Scientist: The surface our nanobody covers is a helix, the strands beside it and a short loop on Prp, a ribosomal processing cysteine protease from Trichococcus.

The target is: MIRVRIKKDLMHNVQTIQVSGHANYAPRGQDIVCAAVSTLLQTVGYSLTSREETMTQVDFDYPGVGSVEIGKPTRESHLITGVFELGASMLAEQYPDHVCLEVE

The starting nanobody is: DVQLVESGGGLVHPGGSLRLSCAASGRTSSLLAMGWFRQAPGKDREFVAAIGIITGRTYYADSVQGRFTISRDNDKNSVYLQMNSLKPEDTAVYYCAASSKLTAFSEEETYDYWGRGTQVTVSS

In silico complex, binder last:
């Protein structure tokens, strides 16, 4: 199961996104659920880092683990993380045995 | 934390309608799902309906499909259960439930927060 964990600050802005585990939907290299989560995470992560004012750090170096940490929320970071939340919600609802979304 | 308060329960004749409300307060920005469970006397608590907070997708137990409608009002952190064509077997305490997780909606263990319940009685 892929676990997607989102942490929000007291002002309801996303601080961190953490992704871990494997979907186990199909064999490695053929797992469309893993590919969908990875693409969503990296697209959002790099969209945030391209906005230097967000002070965003990403860690996508290790297979099966990825993270995004937002140092300073902005209006744009709120919109970008909203797209992530929607995409992750869609995947968790469509593949409930393979993707779990949690807000901490 | 999150607090859930149900309202709208009562006594109704078979074939009648009721609308349950559940208001969430507290740390509601963490919520990903809200739903309704019910427990009849001497029976286990059972799933009734749920809604995904972000997607708005709805899920129903087979026994209420087509008669009950779950909906939400994001501005008020509230969900509603419109119950039509009520039957005596719908008699139960109805509990509002909420979760900061999106996974199996029909499973009790998915839900972290529970209301105190509101009685619905369908009797002639």
């Amino acid at each position: 199961m892929i676990r997607v964990r989102i942490k929000k600050d007291l002002m309801h802005n996303v601080q961190t996104i953490q992704v871990s585990g494997h979907a186990n939907y199909a064999p490695r290299g053929q797992d469309i659920v893993c590919a969908a989560v990875s693409t969503l995470l990296q697209t959002v992560g790099y969209s945030l880092t391209s906005r230097e004012e967000t002070m965003t750090q990403v860690d996508f170096d290790y297979p099966g683990v990825g993270s995004v940490e937002i140092g300073k929320p902005t209006r744009e970071s709120h919109l970008i993380t909203g797209v992530f939340e929607l995409g992750a919600s869609m995947l968790a609802e469509q593949y409930p045995d393979h993707v779990c979304l949690e807000v901490e | 934390d999150v607090q859930l308060v149900e309202s709208g329960g009562g006594l109704v004749h078979p074939g009648g309608s009721l609308r349950l409300s559940c208001a969430a307060s507290g740390r509601t920005s963490s919520l990903l799902a809200m739903g309704w469970f019910r427990q009849a006397p001497g029976k286990d608590r059972e799933f009734v309906a749920a809604i995904g907070i972000i997607t708005g997708r709805t899920y129903y137990a087979d026994s209420v499909q087509g008669r009950f409608t779950i909906s939400r009002d994001n501005d008020k952190n509230s969900v509603y259960l419109q119950m039509n064509s009520l039957k005596p077997e719908d008699t139960a305490v109805y509990y509002c439930a909420a979760s900061s997780k999106l996974t199996a909606f029909s499973e009790e263990e998915t839900y972290d927060y529970w209301g105190r319940g509101t009685q619905v009685t369908v009797s002639s």

Colleague: Every structure and binding verdict here is a prediction, with no experiment behind it. Numbering runs sequentially along each chain, without an antibody scheme. Each round changes the best binder so far, which we call the reference.

Scientist: What do Arg27→Pro, Ile54→Asp, Tyr59→Gln and Leu102→His do to the interaction?

Colleague: They are predicted to loosen it. Binder position 27 loses its hydrogen bond to the target's Glu104 backbone, and 59 loses one to Glu93, though His102 gains one there. In CDR2, Ile54 lay against the target helix; aspartate hydrogen-bonds to target Ser89 but brings negative charge near Glu85, probably causing repulsion.

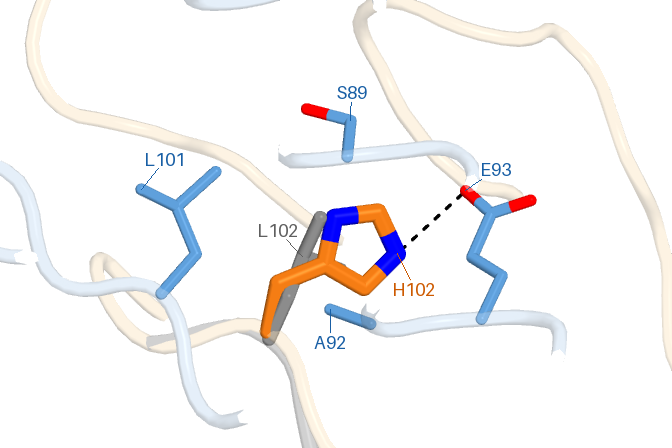
Leu102→His near target Ser89, Ala92, Glu93 and Leu101, with the old side chain gray, the new orange and the target blue. In every panel, a dashed line is a polar contact in that particular model; a bond that most other predictions lack is treated as absent in the text.

Scientist: Is binding impaired by Ser30→Leu, Leu32→Phe, Arg57→Phe and Phe105→Leu?

Colleague: Yes, severely, in the prediction. Binder residues 30 and 32, in CDR1, rested on the target's last strand, and Phe105 on target Glu93. The variant has no reliable placement, so the cause is unclear.

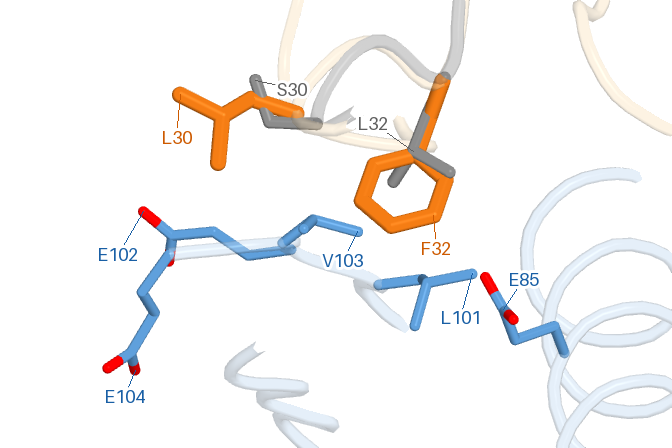
Leu32→Phe and Ser30→Leu, overlaid on the reference pose, near target Glu85 and Val103.

Scientist: Is Lys101→Arg tolerated without loss of affinity?

Colleague: Yes, predicted affinity is about unchanged, and the reference stays. Either side chain at this CDR3 position lies against target Glu102, a reasonable neighbour for a long, positive residue.

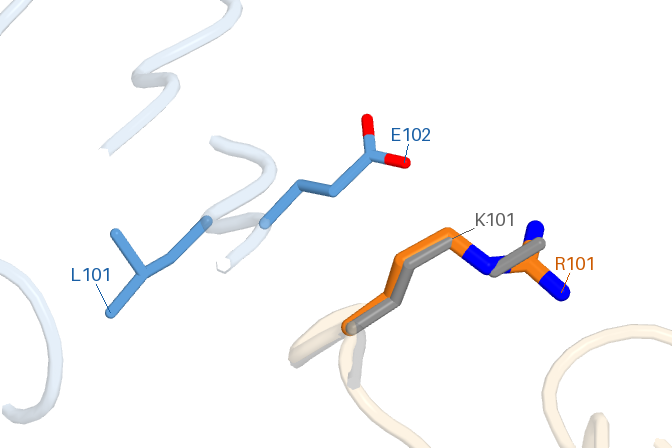
Lys101→Arg beside target Leu101 and Glu102.

Scientist: Take Ser30→Ile, Leu32→Tyr, Ser100→Arg and Lys101→Arg: stronger binder, weaker binder or no change?

Colleague: Stronger, as modelled, and this becomes the reference. Binder Tyr32 keeps leucine's strand contacts and adds a hydrogen bond to target Glu85. Ile30 offers target Val103 a more hydrophobic partner, while Arg100 retains the backbone pairing there. Elsewhere, binder Arg57 gains a hydrogen bond to the target's Glu93 backbone, while Arg27 and Tyr59 lose theirs. No single change can claim the credit.

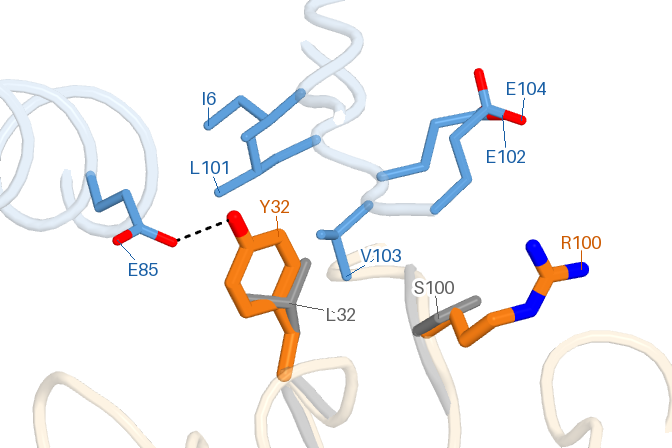
Leu32→Tyr and Ser100→Arg near target Glu85, Glu102 and Val103.

Scientist: What does going back with Tyr32→Leu do?

Colleague: Nothing notable; the predicted interaction holds, and the reference keeps tyrosine. Leucine gives up the bond to target Glu85 but still covers Leu101, Glu102 and Val103, suggesting that packing matters more here than the hydroxyl.

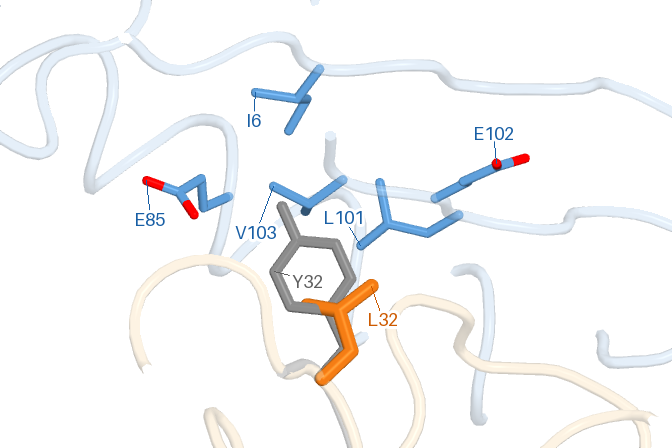
Tyr32→Leu near target Glu85, Leu101 and Val103.

Scientist: Does Leu31→Ile impair binding?

Colleague: Not at all; predicted binding is enhanced, and isoleucine is carried forward. Both versions of this CDR1 residue only graze target Val103. Binder Arg100 now settles against that valine, while Leu102 loses contact with target Ala92. Branching nearer the backbone may reshape the loop, but direct contacts don't explain the gain.

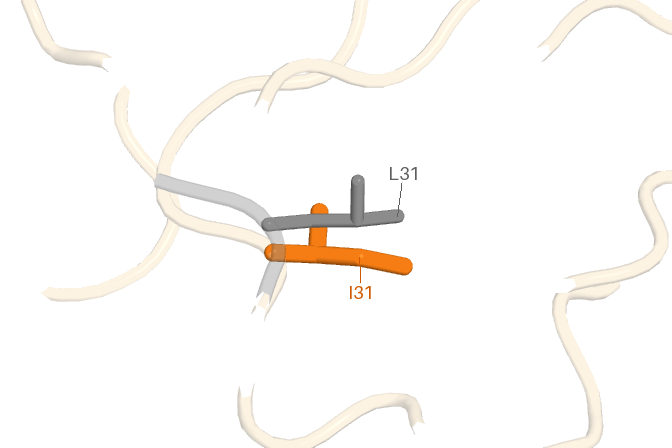
Leu31→Ile, with no target residue close enough to draw.

Scientist: Are Arg27→Tyr, Arg57→Ile, Arg100→Lys and Leu102→Tyr tolerated?

Colleague: No, predicted affinity falls sharply. The three arginines hydrogen-bonded to the target backbone at Lys8, Glu93 and Val103, respectively, and binder Leu102 sat between helix and strand. Tyrosine may be too bulky there, but no dependable complex emerges to show it.

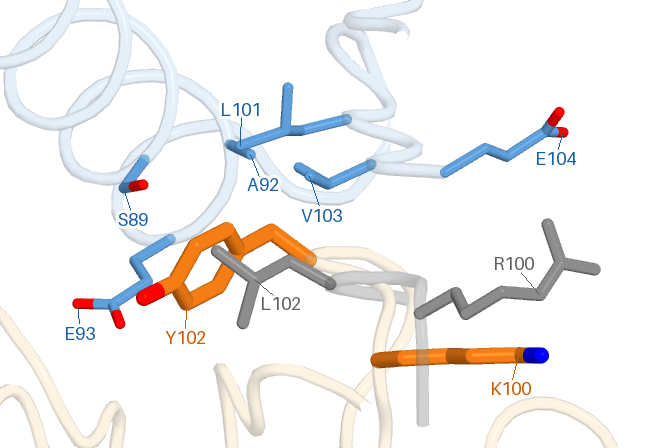
Leu102→Tyr and Arg100→Lys near target Ser89, Glu93 and Val103.

Scientist: Is Tyr32→Trp stronger, weaker or no different?

Colleague: Far weaker, by prediction, with no convincing binding mode. Tyrosine fitted between target Glu85 and the last strand, where leucine also served. The larger double ring probably exceeds the available room.

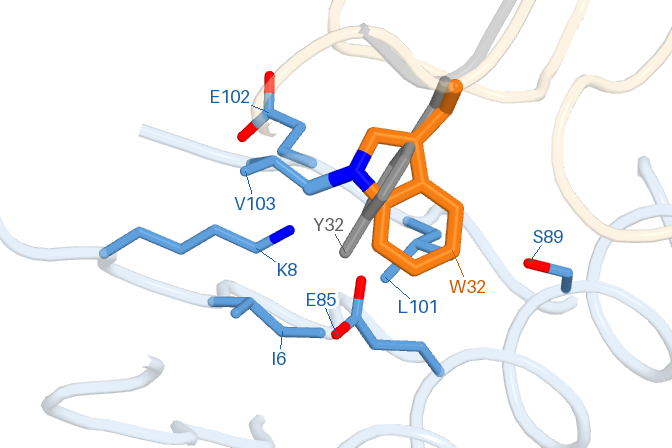
Tyr32→Trp near target Glu85, Leu101 and Val103.

Scientist: How do Tyr32→Lys, Thr55→Asn, Tyr59→Leu and Arg100→Ser affect the interaction?

Colleague: They greatly loosen it in the model, leaving the binder's position uncertain. Lysine puts a charge where tyrosine covered hydrophobic strand residues, and binder Thr55 had touched target Ser89 and hydrogen-bonded to Glu93. Either change could hurt, as could shortening Arg100 beside target Val103.

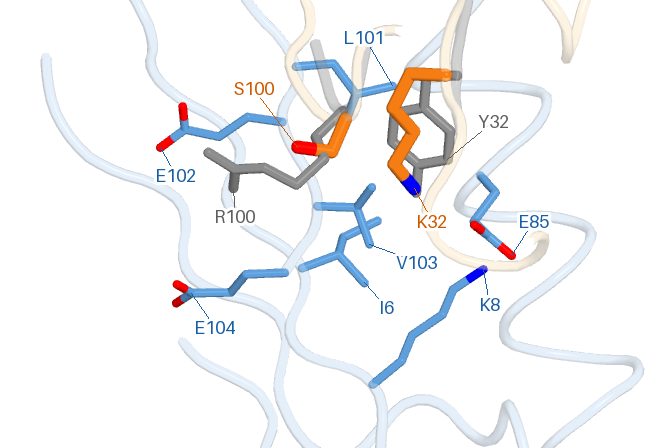
Tyr32→Lys and Arg100→Ser, overlaid on the reference pose, near target Glu85 and Val103.

Scientist: Is binding impaired by Ile30→Lys, Tyr32→Trp, Gly52→Ser and Arg57→Asn?

Colleague: Yes, predicted binding suffers badly, and no trustworthy arrangement appears. Tryptophan was very damaging alone and could account for this. Lysine may also suit target Val103 less well than isoleucine did, but the accompanying changes can't be judged separately.

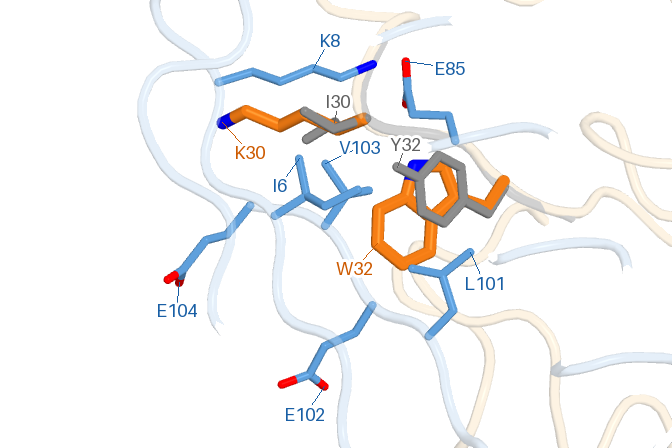
Tyr32→Trp and Ile30→Lys, overlaid on the reference pose, near target Lys8, Glu85 and Val103.

Scientist: Is Arg27→Lys tolerated without loss of affinity?

Colleague: No, computed affinity is lost. This CDR1 arginine hydrogen-bonds to the backbone of target Lys8, whereas lysine finds no lasting contact. The charge is the same, so arginine's reach and multiple hydrogen-bond donors probably matter.

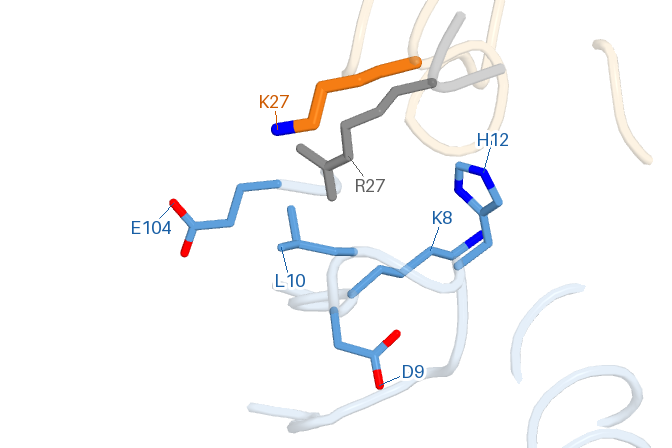
Arg27→Lys near target Lys8, Asp9 and His12.

Scientist: Where do Ser29→Thr, Tyr32→Val, Arg57→Met and Leu102→Tyr fall: stronger, weaker or unchanged?

Colleague: Much weaker, as predicted. Binder Ser29 was hydrogen-bonded to target Lys8 and His12, and the other three residues engaged the helix or last strand. With all three binding loops altered and no credible docking, the effects can't be separated.

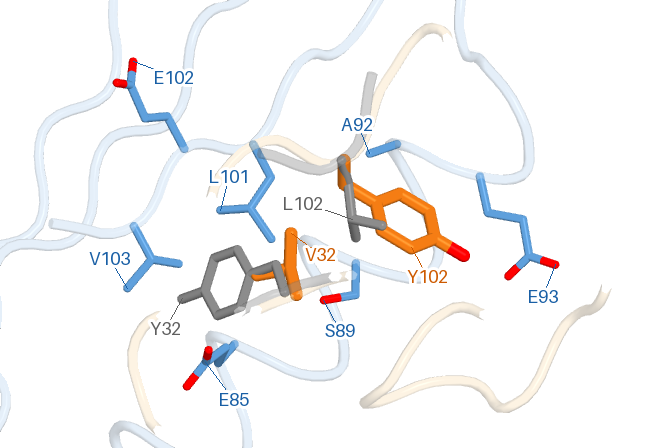
Leu102→Tyr and Tyr32→Val near target Glu85, Ser89 and Leu101.

Scientist: What do Tyr32→Ser, Arg57→Pro, Arg100→Ser and Leu102→Tyr do to the interaction?

Colleague: They are expected to loosen it drastically. The new contacts are uncertain, but serines would cover less of the target strand than tyrosine and arginine did. Tyrosine at binder position 102 again accompanies a large loss, though always alongside other changes.

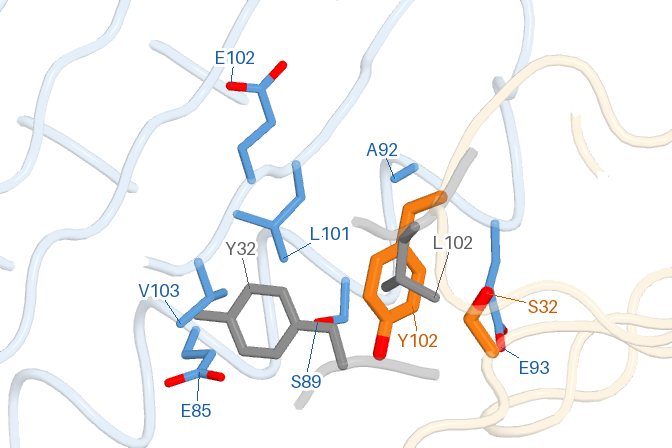
Leu102→Tyr and Tyr32→Ser near target Glu85, Glu93 and Leu101.

Scientist: Do Gly52→Arg, Ile54→Val, Tyr59→Asp and Arg101→Ile impair binding?

Colleague: Yes, heavily, according to the model. Binder Arg52 reaches target Glu93, but the shorter Val54 and unchanged Tyr32 both stop packing against target Glu85. Ile101 still touches target Glu102 without offering a positive charge, and binder Arg100 forms a salt bridge there. Thinner helix packing may contribute, though these contacts hardly explain so large a drop.

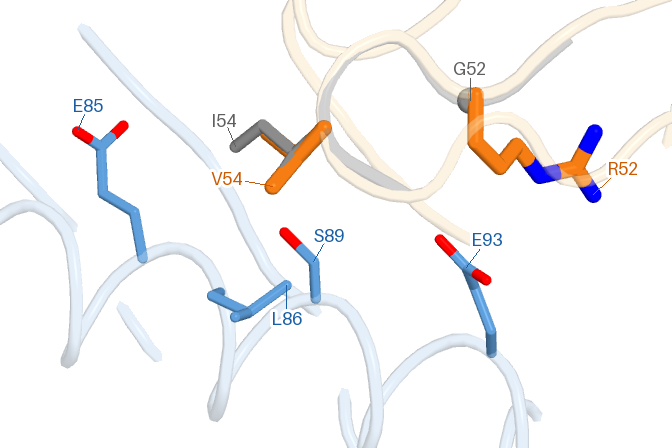
Ile54→Val and Gly52→Arg near target Glu85, Leu86, Ser89 and Glu93.

Scientist: Can the binder tolerate Arg27→Lys, Ser29→Glu, Tyr32→Asn and Arg57→Tyr?

Colleague: No, predicted affinity drops steeply, and the complex is poorly defined. Lysine at binder position 27 already hurt alone. Glutamate may crowd serine's place beside target His12, and asparagine would offer the strand less hydrophobic surface than tyrosine.

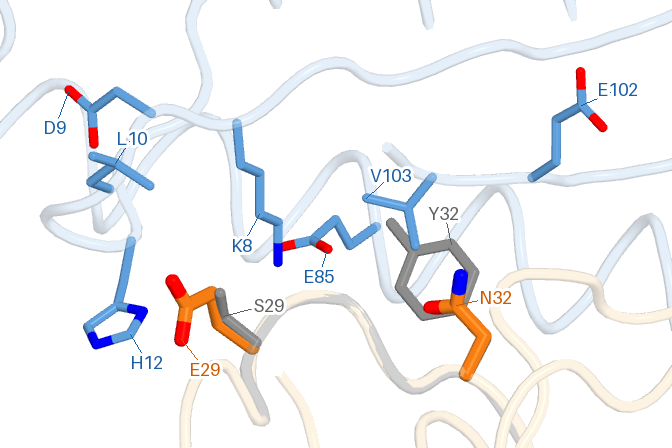
Tyr32→Asn and Ser29→Glu, overlaid on the reference pose, near target Lys8, His12 and Val103.

Scientist: Sort Ile30→Ser, Tyr32→Leu, Ser106→Asp and Glu107→Arg: stronger, weaker or no change?

Colleague: A weaker binder, by prediction. Binder Arg100 trades packing against target Val103 for a salt bridge with Glu102, and positions 106 and 107 make no persistent contact before or after. Leu32 drops the bond to target Glu85, which was harmless earlier. That makes the smaller, polar Ser30 against target Val103 a plausible but unproven cause.

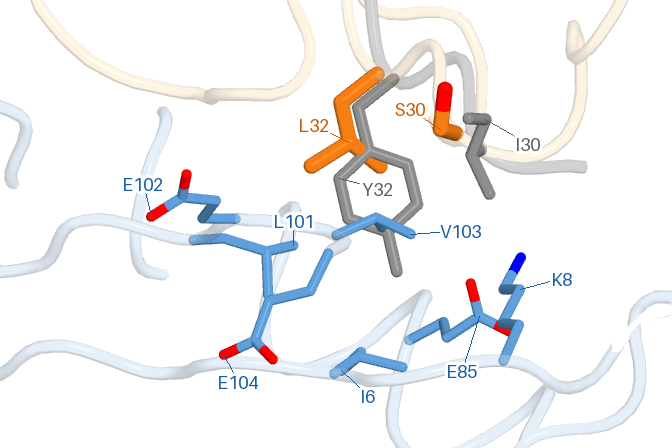
Tyr32→Leu and Ile30→Ser near target Glu85 and Val103.

Scientist: What happens to the interaction with Arg27→Tyr, Tyr32→Val, Arg57→Gly and Tyr59→Asn?

Colleague: It loosens in the prediction. Binder Val32 reaches only target Val103, and Gly57 loses arginine's bond to the Glu93 backbone. Tyr27 swaps a backbone bond at target Lys8 for one at Asp9 and leans on His12. Binder Thr55 and Arg100 gain contacts with target Met90 and Glu102, apparently too little to compensate.

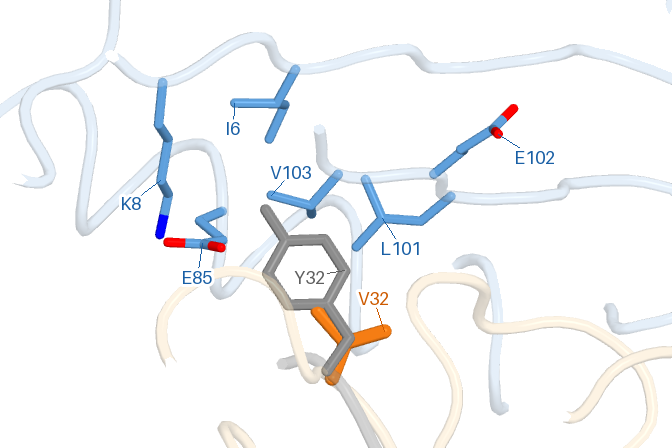
Tyr32→Val near target Glu85, Leu101 and Val103.

Scientist: Is binding impaired by Ala33→Val, Gly52→Ser, Phe105→Val and Ser106→Thr?

Colleague: No, modelled binding is enhanced, and all four enter the reference. In CDR2, Ser52 hydrogen-bonds to target Glu93, which glycine only brushed, and binder Leu102 regains contact with target Ala92. The other three have no consistent target contact. Serine's hydroxyl is the most visible explanation, but its companions could help by shaping the loops.

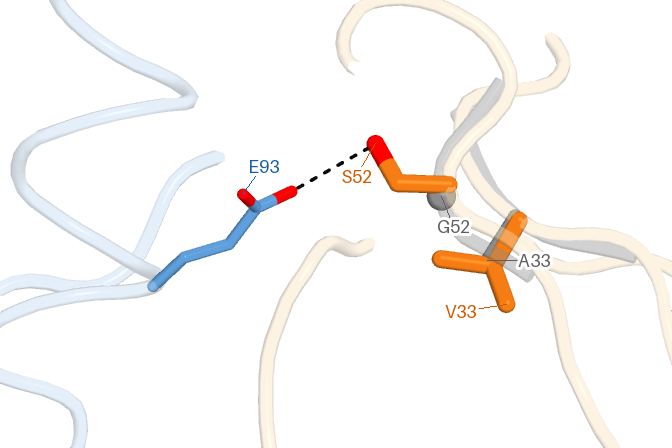
Gly52→Ser and Ala33→Val, shown with target Glu93.

Scientist: Is Ser29→Pro tolerated without loss of affinity?

Colleague: No, the predicted loss is large, with no reliable bound structure. Serine bonds to target Lys8 through its backbone and also hydrogen-bonds to His12. Proline lacks both the hydroxyl and the backbone amide hydrogen, and it constrains the loop, which probably disrupts that arrangement.

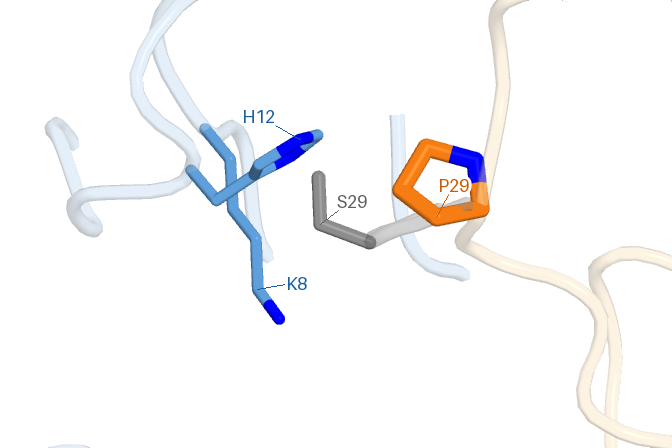
Ser29→Pro beside target Lys8 and His12.

Scientist: Which design comes out best overall?

Colleague: The one carrying Ser30→Ile, Leu31→Ile, Leu32→Tyr, Ala33→Val, Gly52→Ser, Ser100→Arg, Lys101→Arg, Phe105→Val and Ser106→Thr. It is predicted to bind far better than the start, with moderate confidence in its interface.

Its sequence is: DVQLVESGGGLVHPGGSLRLSCAASGRTSIIYVMGWFRQAPGKDREFVAAISIITGRTYYADSVQGRFTISRDNDKNSVYLQMNSLKPEDTAVYYCAASRRLTAVTEEETYDYWGRGTQVTVSS

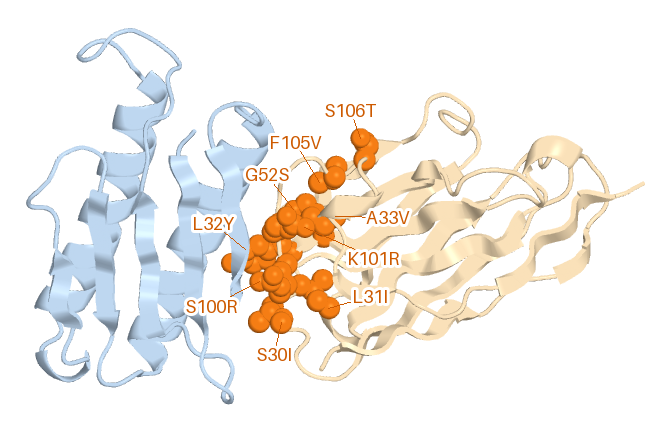
The whole final complex, with the target pale blue, the binder pale orange and side chains that differ from the start as orange spheres.

Scientist: So what does this target want from a binder?

Colleague: Along the last strand, the predictions favor backbone pairing from binder Arg100 and Leu102 to target Val103 and Leu101, with hydrophobic cover nearby. On the binder, that means isoleucine at 30, supported by another at 31, and tyrosine or leucine at 32. Lysine or arginine serves at 101.

On the helix, they favor hydrophobic packing from binder Ile54 and Leu102, with Ser52, Thr55 and Arg57 donating hydrogen bonds around target Glu93. Near target Lys8 and His12, they favor the binder's long Arg27 and small, polar Ser29.

The clearest things to avoid, each predicted to hurt alone, are lysine at 27, proline at 29 and tryptophan at 32. Tyrosine at 102 and an acidic residue facing target Glu85 also look unfavorable, though that evidence comes only from combined changes.